The target is holo-[acyl-carrier-protein] synthase from Clostridia.

Target sequence: MIYGIGVDTTSVSRIEKSMKSDSFMRRVFGADELCMFEKKNYSAETVAANFAAKEALSKALGCGIMGFSLCEAQALRGENGVPYYKLSGKLEETIKEKKLRCLLSLTHEGGFATAFAVLEEEEN

Starting nanobody, numbered sequentially along the chain: QVQLQESGGGLVQAGGSLRLSCAASGSTSFYLYAGWYRQAPGKQREFVAISVGGEPSNAGSVKGRFTISRDNAKNTVYLQMNSLEPEDTAVYYCNVRQQGIRYWGQGTQVTVSA

In silico complex, binder last:
Amino acid sequence: MIYGIGVDTTSVSRIEKSMKSDSFMRRVFGADELCMFEKKNYSAETVAANFAAKEALSKALGCGIMGFSLCEAQALRGENGVPYYKLSGKLEETIKEKKLRCLLSLTHEGGFATAFAVLEEEEN
Amino acid sequence: QVQLQESGGGLVQAGGSLRLSCAASGSTSFYLYAGWYRQAPGKQREFVAISVGGEPSNAGSVKGRFTISRDNAKNTVYLQMNSLEPEDTAVYYCNVRQQGIRYWGQGTQVTVSA
């Protein structure tokens, strides 16, 4: 059963400006994401996609999830570049309590990055 | 101006330990990022250990033998290197990423003899 879906589109140029703020980078992205950005030379497209992934997940859970820090929802890349969420903190606890699975798809084009989040119930 | 000064390199026997230091001066801050990279002769500069957002992350090749830490009062970052092997012989570079720009130190030589 689908619990919820979320979509977010983020401007690459706006993120490129925000990336100059060390406070923004440290508050928004988890350590694994920052390490990934190192390997990708801090591509603004990658950072924007990861920001969009956090917003998409927030929307999929239903607007107004408070106490959810954006760095708790890391958007990482697996084999063949397939994106996935790595969750921590209060967010991870909430997802486990609700018995949900988080799915992620990313794309970017024309100066924008888009993320799709799908929350699936683990039980049929 | 961002200025980084490494120290603590030298010659050590295999199995030994060294502690590298990186002192930052001017307007430099390790708030977002501090990193240690190394470069052996004829090889590309490679990741060793980083601290991002206050969380350490190490390259698999050092297998938990190296630990990055910092002393905010001294504006200094450290690399504690234990159980050194001849393969660890390299120039070790401190670096910081600040306001979207990366800055490197001059490097300190570490030589591990068999």

All structures and binding effects described here are computed predictions, and none has been measured.

## Design 1

Introducing Y33F+R97I gives a large decline in predicted binding. In the starting binder, Y33 in CDR1 lies against target E38 and hydrogen-bonds to it, while R97 in CDR3 rests on target Y42. The substitutions remove a hydroxyl and a positive charge, and the variant cannot be placed reliably on the target. Either loss could be responsible.

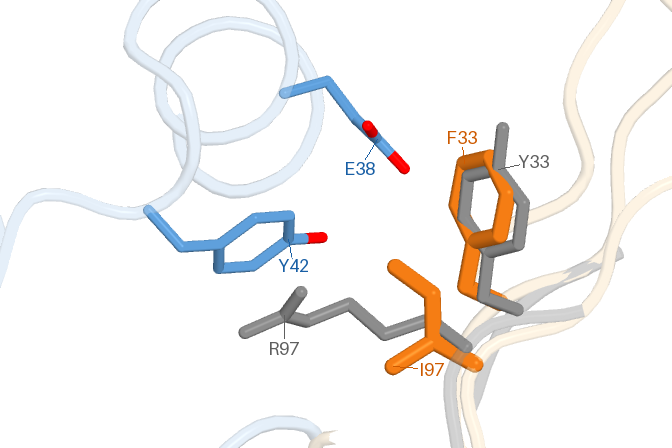
Y33F+R97I overlaid on the earlier pose near target E38 and Y42, with old side chains gray, new ones orange and target residues blue. Throughout, dashed lines are the polar contacts of just the one model drawn; the discussion ignores those that don't recur across predictions.

## Design 2

The predicted effect of I50L+R97Q+R102P is strongly unfavorable. Binder I50 in CDR2 touches target C35, and R102 in CDR3 forms a salt bridge with target E38. No dependable binding arrangement emerges. Removing both arginines plausibly leaves E38 without a countercharge, and proline may also distort the loop.

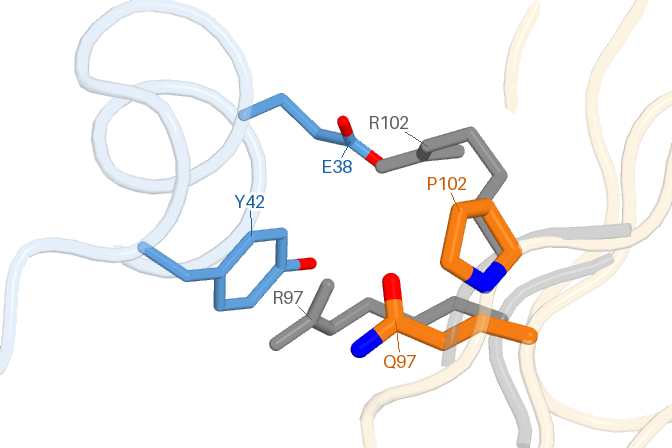
R97Q+R102P overlaid on the earlier pose, with target E38 and Y42.

## Design 3

In terms of predicted binding, G53S+R97D is a long step backward from the starting design. Binder G53 in CDR2 only grazes target R26. The variant's position is uncertain, but reversing the charge at binder position 97, near acidic target E38, is a possible cause.

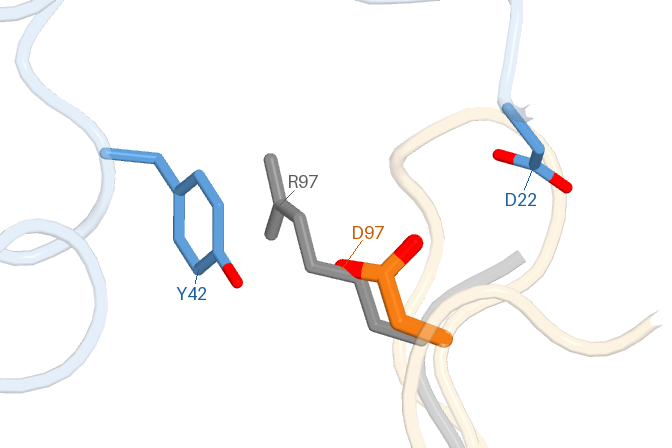
R97D overlaid on the earlier pose, with target D22 and Y42.

## Design 4

The Y31R+V52D+G53Q variant is predicted to be severely impaired. Binder Y31 in CDR1 contacts target D22 and R26, with a backbone hydrogen bond to R26, and V52 in CDR2 meets target A31 and L34. No reliable complex is obtained. Arginine beside target R26 and aspartate against a nonpolar patch both seem poor matches.

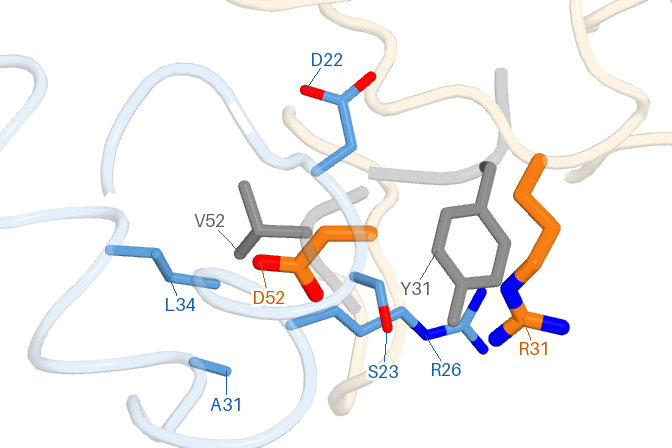
Y31R+V52D overlaid on the earlier pose, with target D22, R26, A31 and L34.

## Design 5

With Y33I+G53D, predicted binding improves over the starting design. Binder D53 forms a salt bridge with target R26, which glycine could not do. I33 gives up the tyrosine's hydrogen bond but lies against both E38 and Y42 of the target. Binder L32, F47 and I50 gain contacts with target L34, K39 and E38, respectively, while binder Y31 loses its hold on D22 and R26.

The new charge pair and added packing probably outweigh the losses, though neither substitution is tested alone. Both are carried forward in the best design so far.

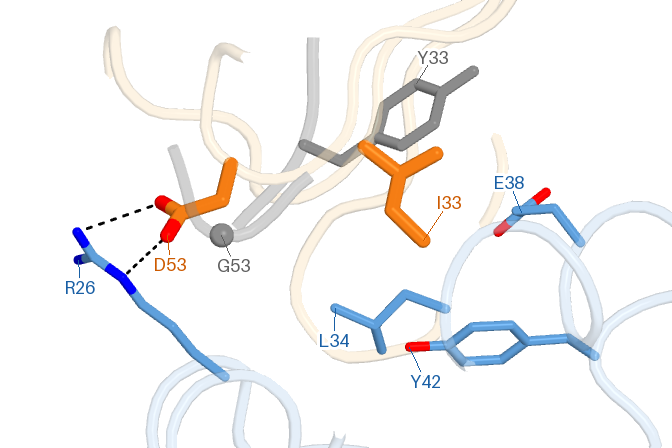
Y33I+G53D with target R26, L34, E38 and Y42.

## Design 6

Introducing L32R+G100A causes a steep drop in predicted binding. Binder L32 in CDR1 sits among target D22, R26 and L34, while G100 in CDR3 skims target M19, K20, D22 and Y42. The model finds no convincing placement. Arginine may be repelled by R26, or the loop may need glycine's flexibility.

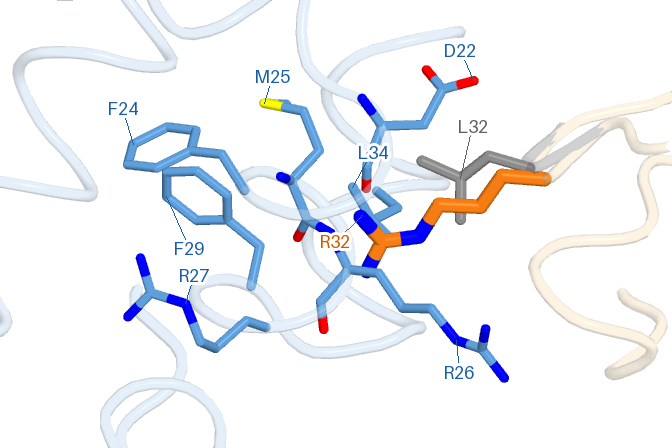
L32R overlaid on the earlier pose, with target residues including D22, M25, R26 and L34.

## Design 7

L32I+D53N has a strongly unfavorable predicted effect. Binder N53 still touches target R26 but, being neutral, loses the salt bridge. I32 keeps target D22 and R26 yet no longer reaches L34. Binder I33 also loses target Y42, and V52 loses target C35. Both charge and side-chain shape appear to matter, even in these conservative exchanges.

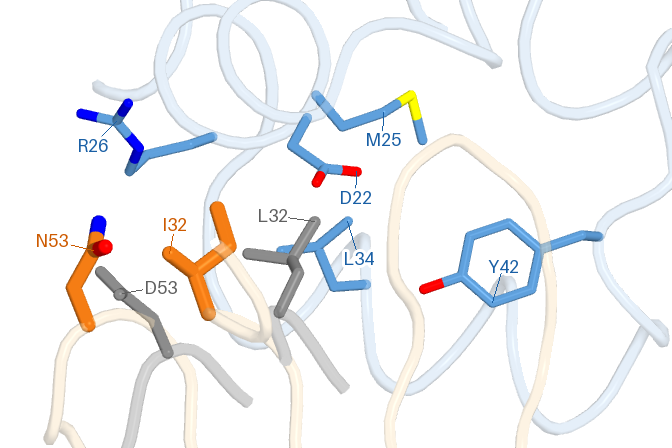
L32I+D53N with target D22, M25, R26, L34 and Y42.

## Design 8

For predicted binding, S57R+R97K falls far behind the best design so far. In CDR2, binder R57 gains a salt bridge with target D32 and rests on C35, which serine scarcely reached. However, R97 contacts target Y42 and by now also forms a salt bridge with E38, whereas K97 keeps only Y42. Binder I33 loses both of these target residues, although Y37 gains a hydrogen bond to E38. Positive charge alone may not replace arginine's longer reach and flat guanidinium group.

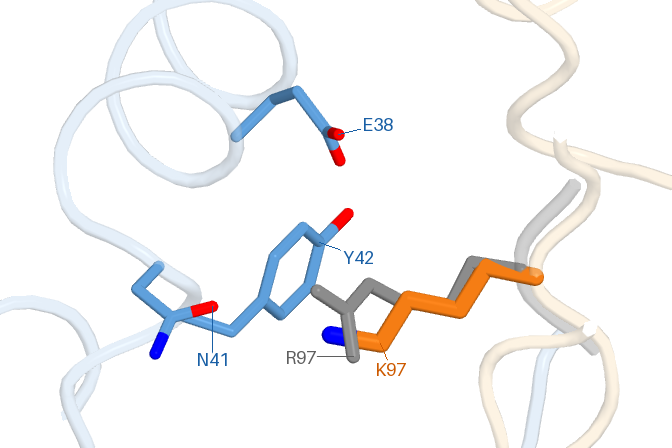
R97K with target E38, N41 and Y42.

## Design 9

Modelled binding is greatly weakened in the D53E+R97V variant, whose placement on the target is unresolved. Glutamate keeps the charge facing target R26 but is longer. Valine cannot reproduce binder R97's salt bridge with target E38, which may be the more damaging change.

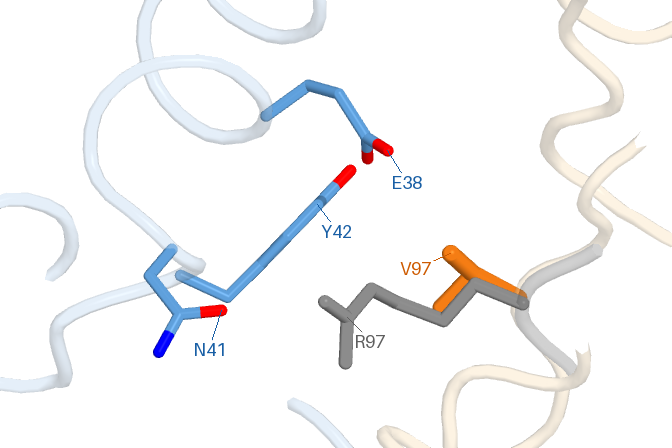
R97V with target E38, N41 and Y42.

## Design 10

With R97N+Q99D, predicted binding deteriorates sharply. Binder Q99 in CDR3 hydrogen-bonds through its backbone to target D22. Aspartate would put a like charge near that residue, while N97 removes a countercharge for target E38. These explanations are tentative, since no trustworthy complex results.

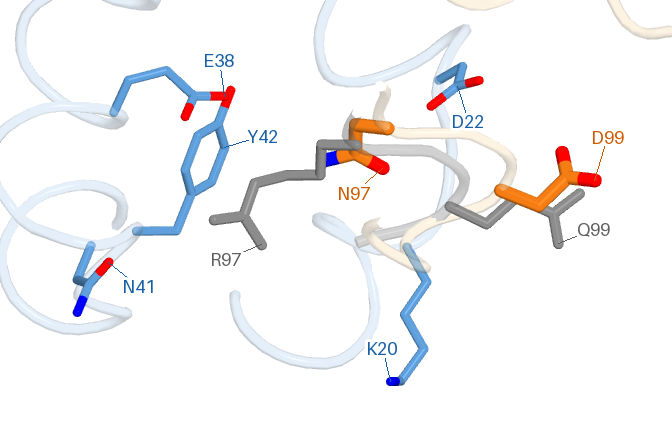
R97N+Q99D with target K20, D22, E38, N41 and Y42.

## Design 11

Introducing L32M+Q98N brings a large loss of predicted binding, and the variant has no well-defined position. Methionine may fit less well than binder L32 among target D22, R26 and L34, and Q98 in CDR3 has only marginal contact with D22. The contacts do not explain so large an effect.

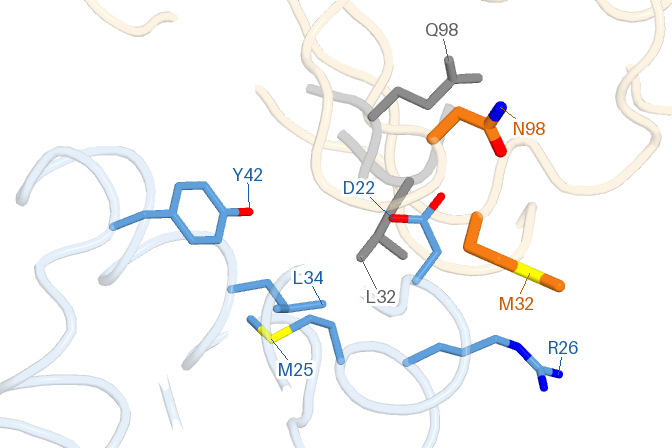
L32M+Q98N with target D22, M25, R26, L34 and Y42.

## Design 12

The computed effect of V52L+G100Y is highly unfavorable. Binder V52 fits against target A31, L34 and C35, and G100 lies near target M19 and K20. Both replacements add bulk, so crowding is possible, but there is no reliable structure to confirm it.

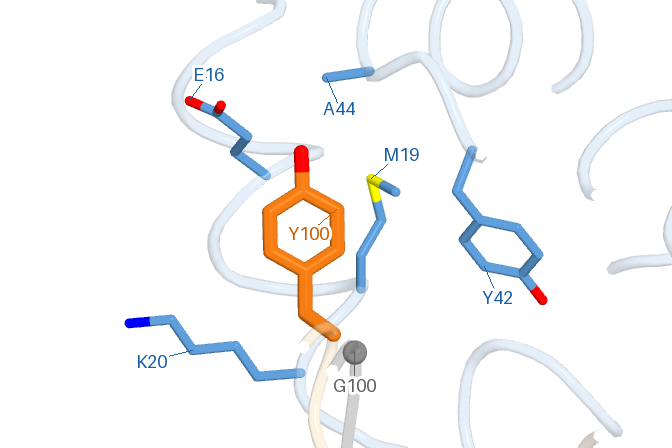
G100Y with target E16, M19, K20, Y42 and A44.

## Design 13

In predicted binding, I33L+R97Y+Q99N is a major step down from the best design so far. Binder L33 and Y97 both retain target Y42 but lose E38, including the salt bridge. N99 keeps its backbone hydrogen bond to target D22 and adds a bond to that residue's backbone. Binder L32 gains target M25, and Y37 hydrogen-bonds to E38. These gains apparently do not offset the losses at E38.

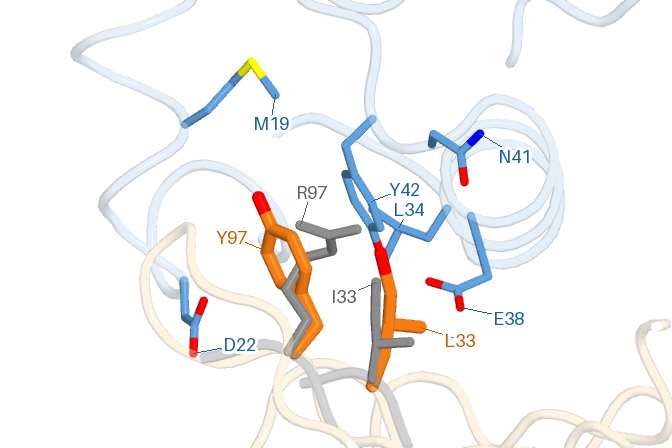
I33L+R97Y with target residues including L34, E38, N41 and Y42.

## Design 14

The Q99Y+R102N variant is expected to bind much more weakly, and it cannot be positioned with confidence. Binder R102 holds target E38 by a salt bridge and a hydrogen bond to its backbone. Short, neutral asparagine is unlikely to replace these, and tyrosine may fit poorly beside target D22.

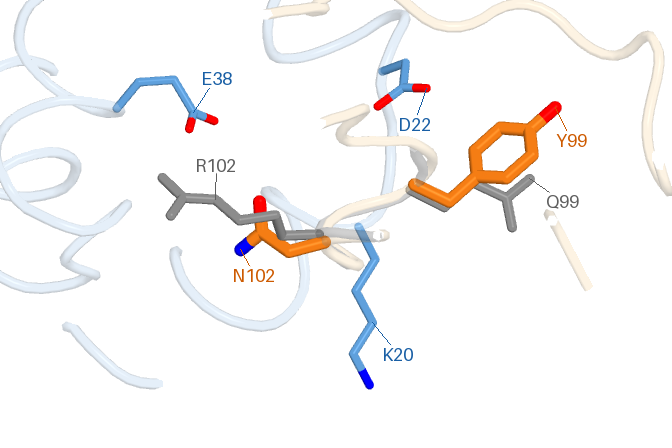
Q99Y+R102N overlaid on the earlier pose, with target K20, D22 and E38.

## Design 15

With I33N+Q99W, predicted binding worsens greatly, and no credible arrangement is found. Asparagine removes the nonpolar surface that binder I33 presents to target E38 and Y42, while tryptophan puts a large ring near target D22. Either could disturb the fit.

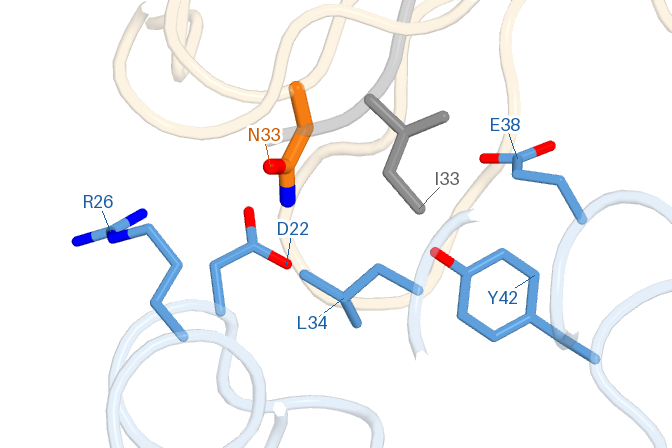
I33N with target D22, R26, L34, E38 and Y42.

## Design 16

Introducing S57Y+Q99N improves predicted binding. Where serine only brushed target C35, binder Y57 covers target A31, D32 and C35. It hydrogen-bonds to the backbones of A31 and D32 and to the D32 side chain, so tyrosine supplies both a broad surface and a polar group. Binder N99 again adds a bond to the backbone of target D22, and E55 gains contact with target A31. The two contributions cannot be separated, and both substitutions are kept in the new best design so far.

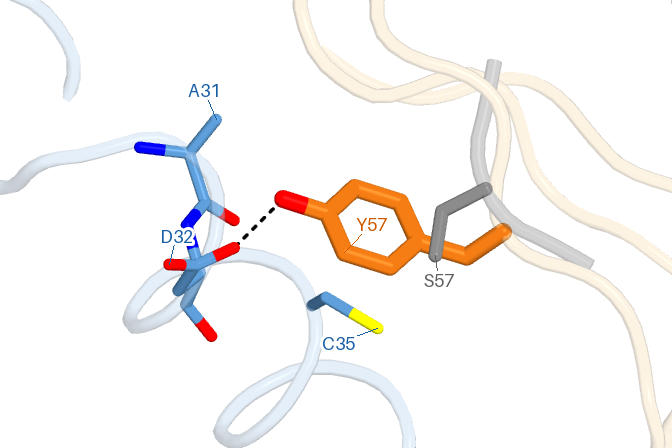
S57Y with target A31, D32 and C35.

## Design 17

Y57M+Q98R is strongly unfavorable for predicted binding. Binder M57 still covers target A31, D32 and C35 but makes none of tyrosine's hydrogen bonds, and R98 stays as marginal to target D22 as glutamine. Binder V52 loses target C35, E55 loses A31, and R97 loses its salt bridge with E38, although Y37 gains a hydrogen bond there. Packing alone seems insufficient at position 57, though R98 may share the responsibility.

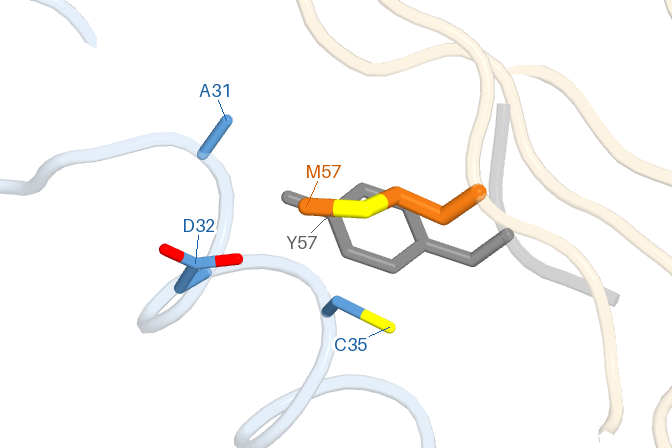
Y57M with target A31, D32 and C35.

## Design 18

In terms of predicted binding, F30N+Y31I+G54E is an advance on the best design so far. None of the replaced residues has a persistent target contact. In CDR1, binder N30 now makes a backbone hydrogen bond to target R26 and I31 lightly touches it, while E54 in CDR2 forms no steady contact.

Binder I33 gains target L34, N95 hydrogen-bonds to target E38, and R97 gains packing against E38, while I50 loses target C35. The benefit may come from a small repositioning of the loops. All three substitutions are carried forward.

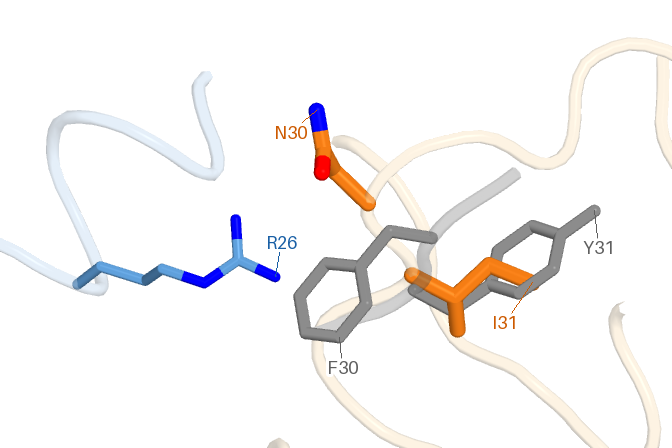
F30N+Y31I with target R26.

## Design 19

Predicted binding is badly impaired in the D53Q+R97K+N99Y variant, which yields no dependable complex. Glutamine removes the charge paired with target R26. Lysine replaces an arginine that engages target E38, N41 and Y42, and tyrosine replaces the asparagine bonded to target D22. Any of these could account for the decline.

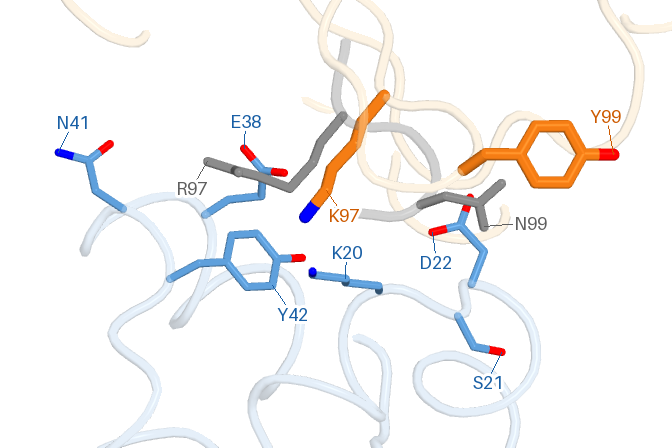
R97K+N99Y with target K20, S21, D22, E38, N41 and Y42.

## What the predictions favor

Design 18 is the best overall, carrying F30N+Y31I+Y33I+G53D+G54E+S57Y+Q99N. It is predicted to bind far better than the starting nanobody, and its interface is modelled with confidence.

Final sequence: QVQLQESGGGLVQAGGSLRLSCAASGSTSNILIAGWYRQAPGKQREFVAISVDEEPYNAGSVKGRFTISRDNAKNTVYLQMNSLEPEDTAVYYCNVRQNGIRYWGQGTQVTVSA

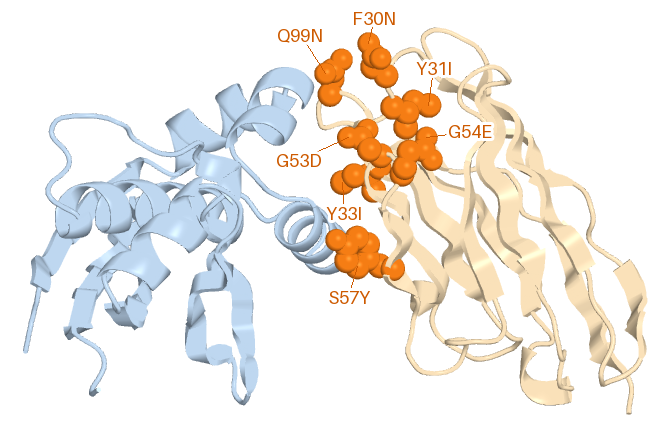
The final complex, with the target pale blue, the binder pale orange and side chains that differ from the start as orange spheres.

The predictions favor complementary charges on this largely helical surface. Binder R97 and R102 form salt bridges with target E38 and hydrogen-bond to N41, with binder N95 also bonding to E38. Aspartate at binder position 53 pairs with target R26, which the backbone of binder N30 also engages.

Between these charged sites, the predictions favor closely fitting aliphatic residues: binder L32 against target D22, R26 and L34, I33 against L34, E38 and Y42, and V52 against A31, L34 and C35. Binder I50 and F47 add packing against target E38 and K39. Binder position 57 suits tyrosine, which both covers and hydrogen-bonds to target A31 and D32, and position 99 suits a small amide beside target D22.

The predictions argue against replacing either arginine, even with lysine at binder position 97, and against neutralizing D53. They also disfavor changing L32, V52 or G100, and placing acidic or aromatic residues at position 99. Because every design combines substitutions, these preferences are inferences, best supported where the same pattern recurs, as it does at R97.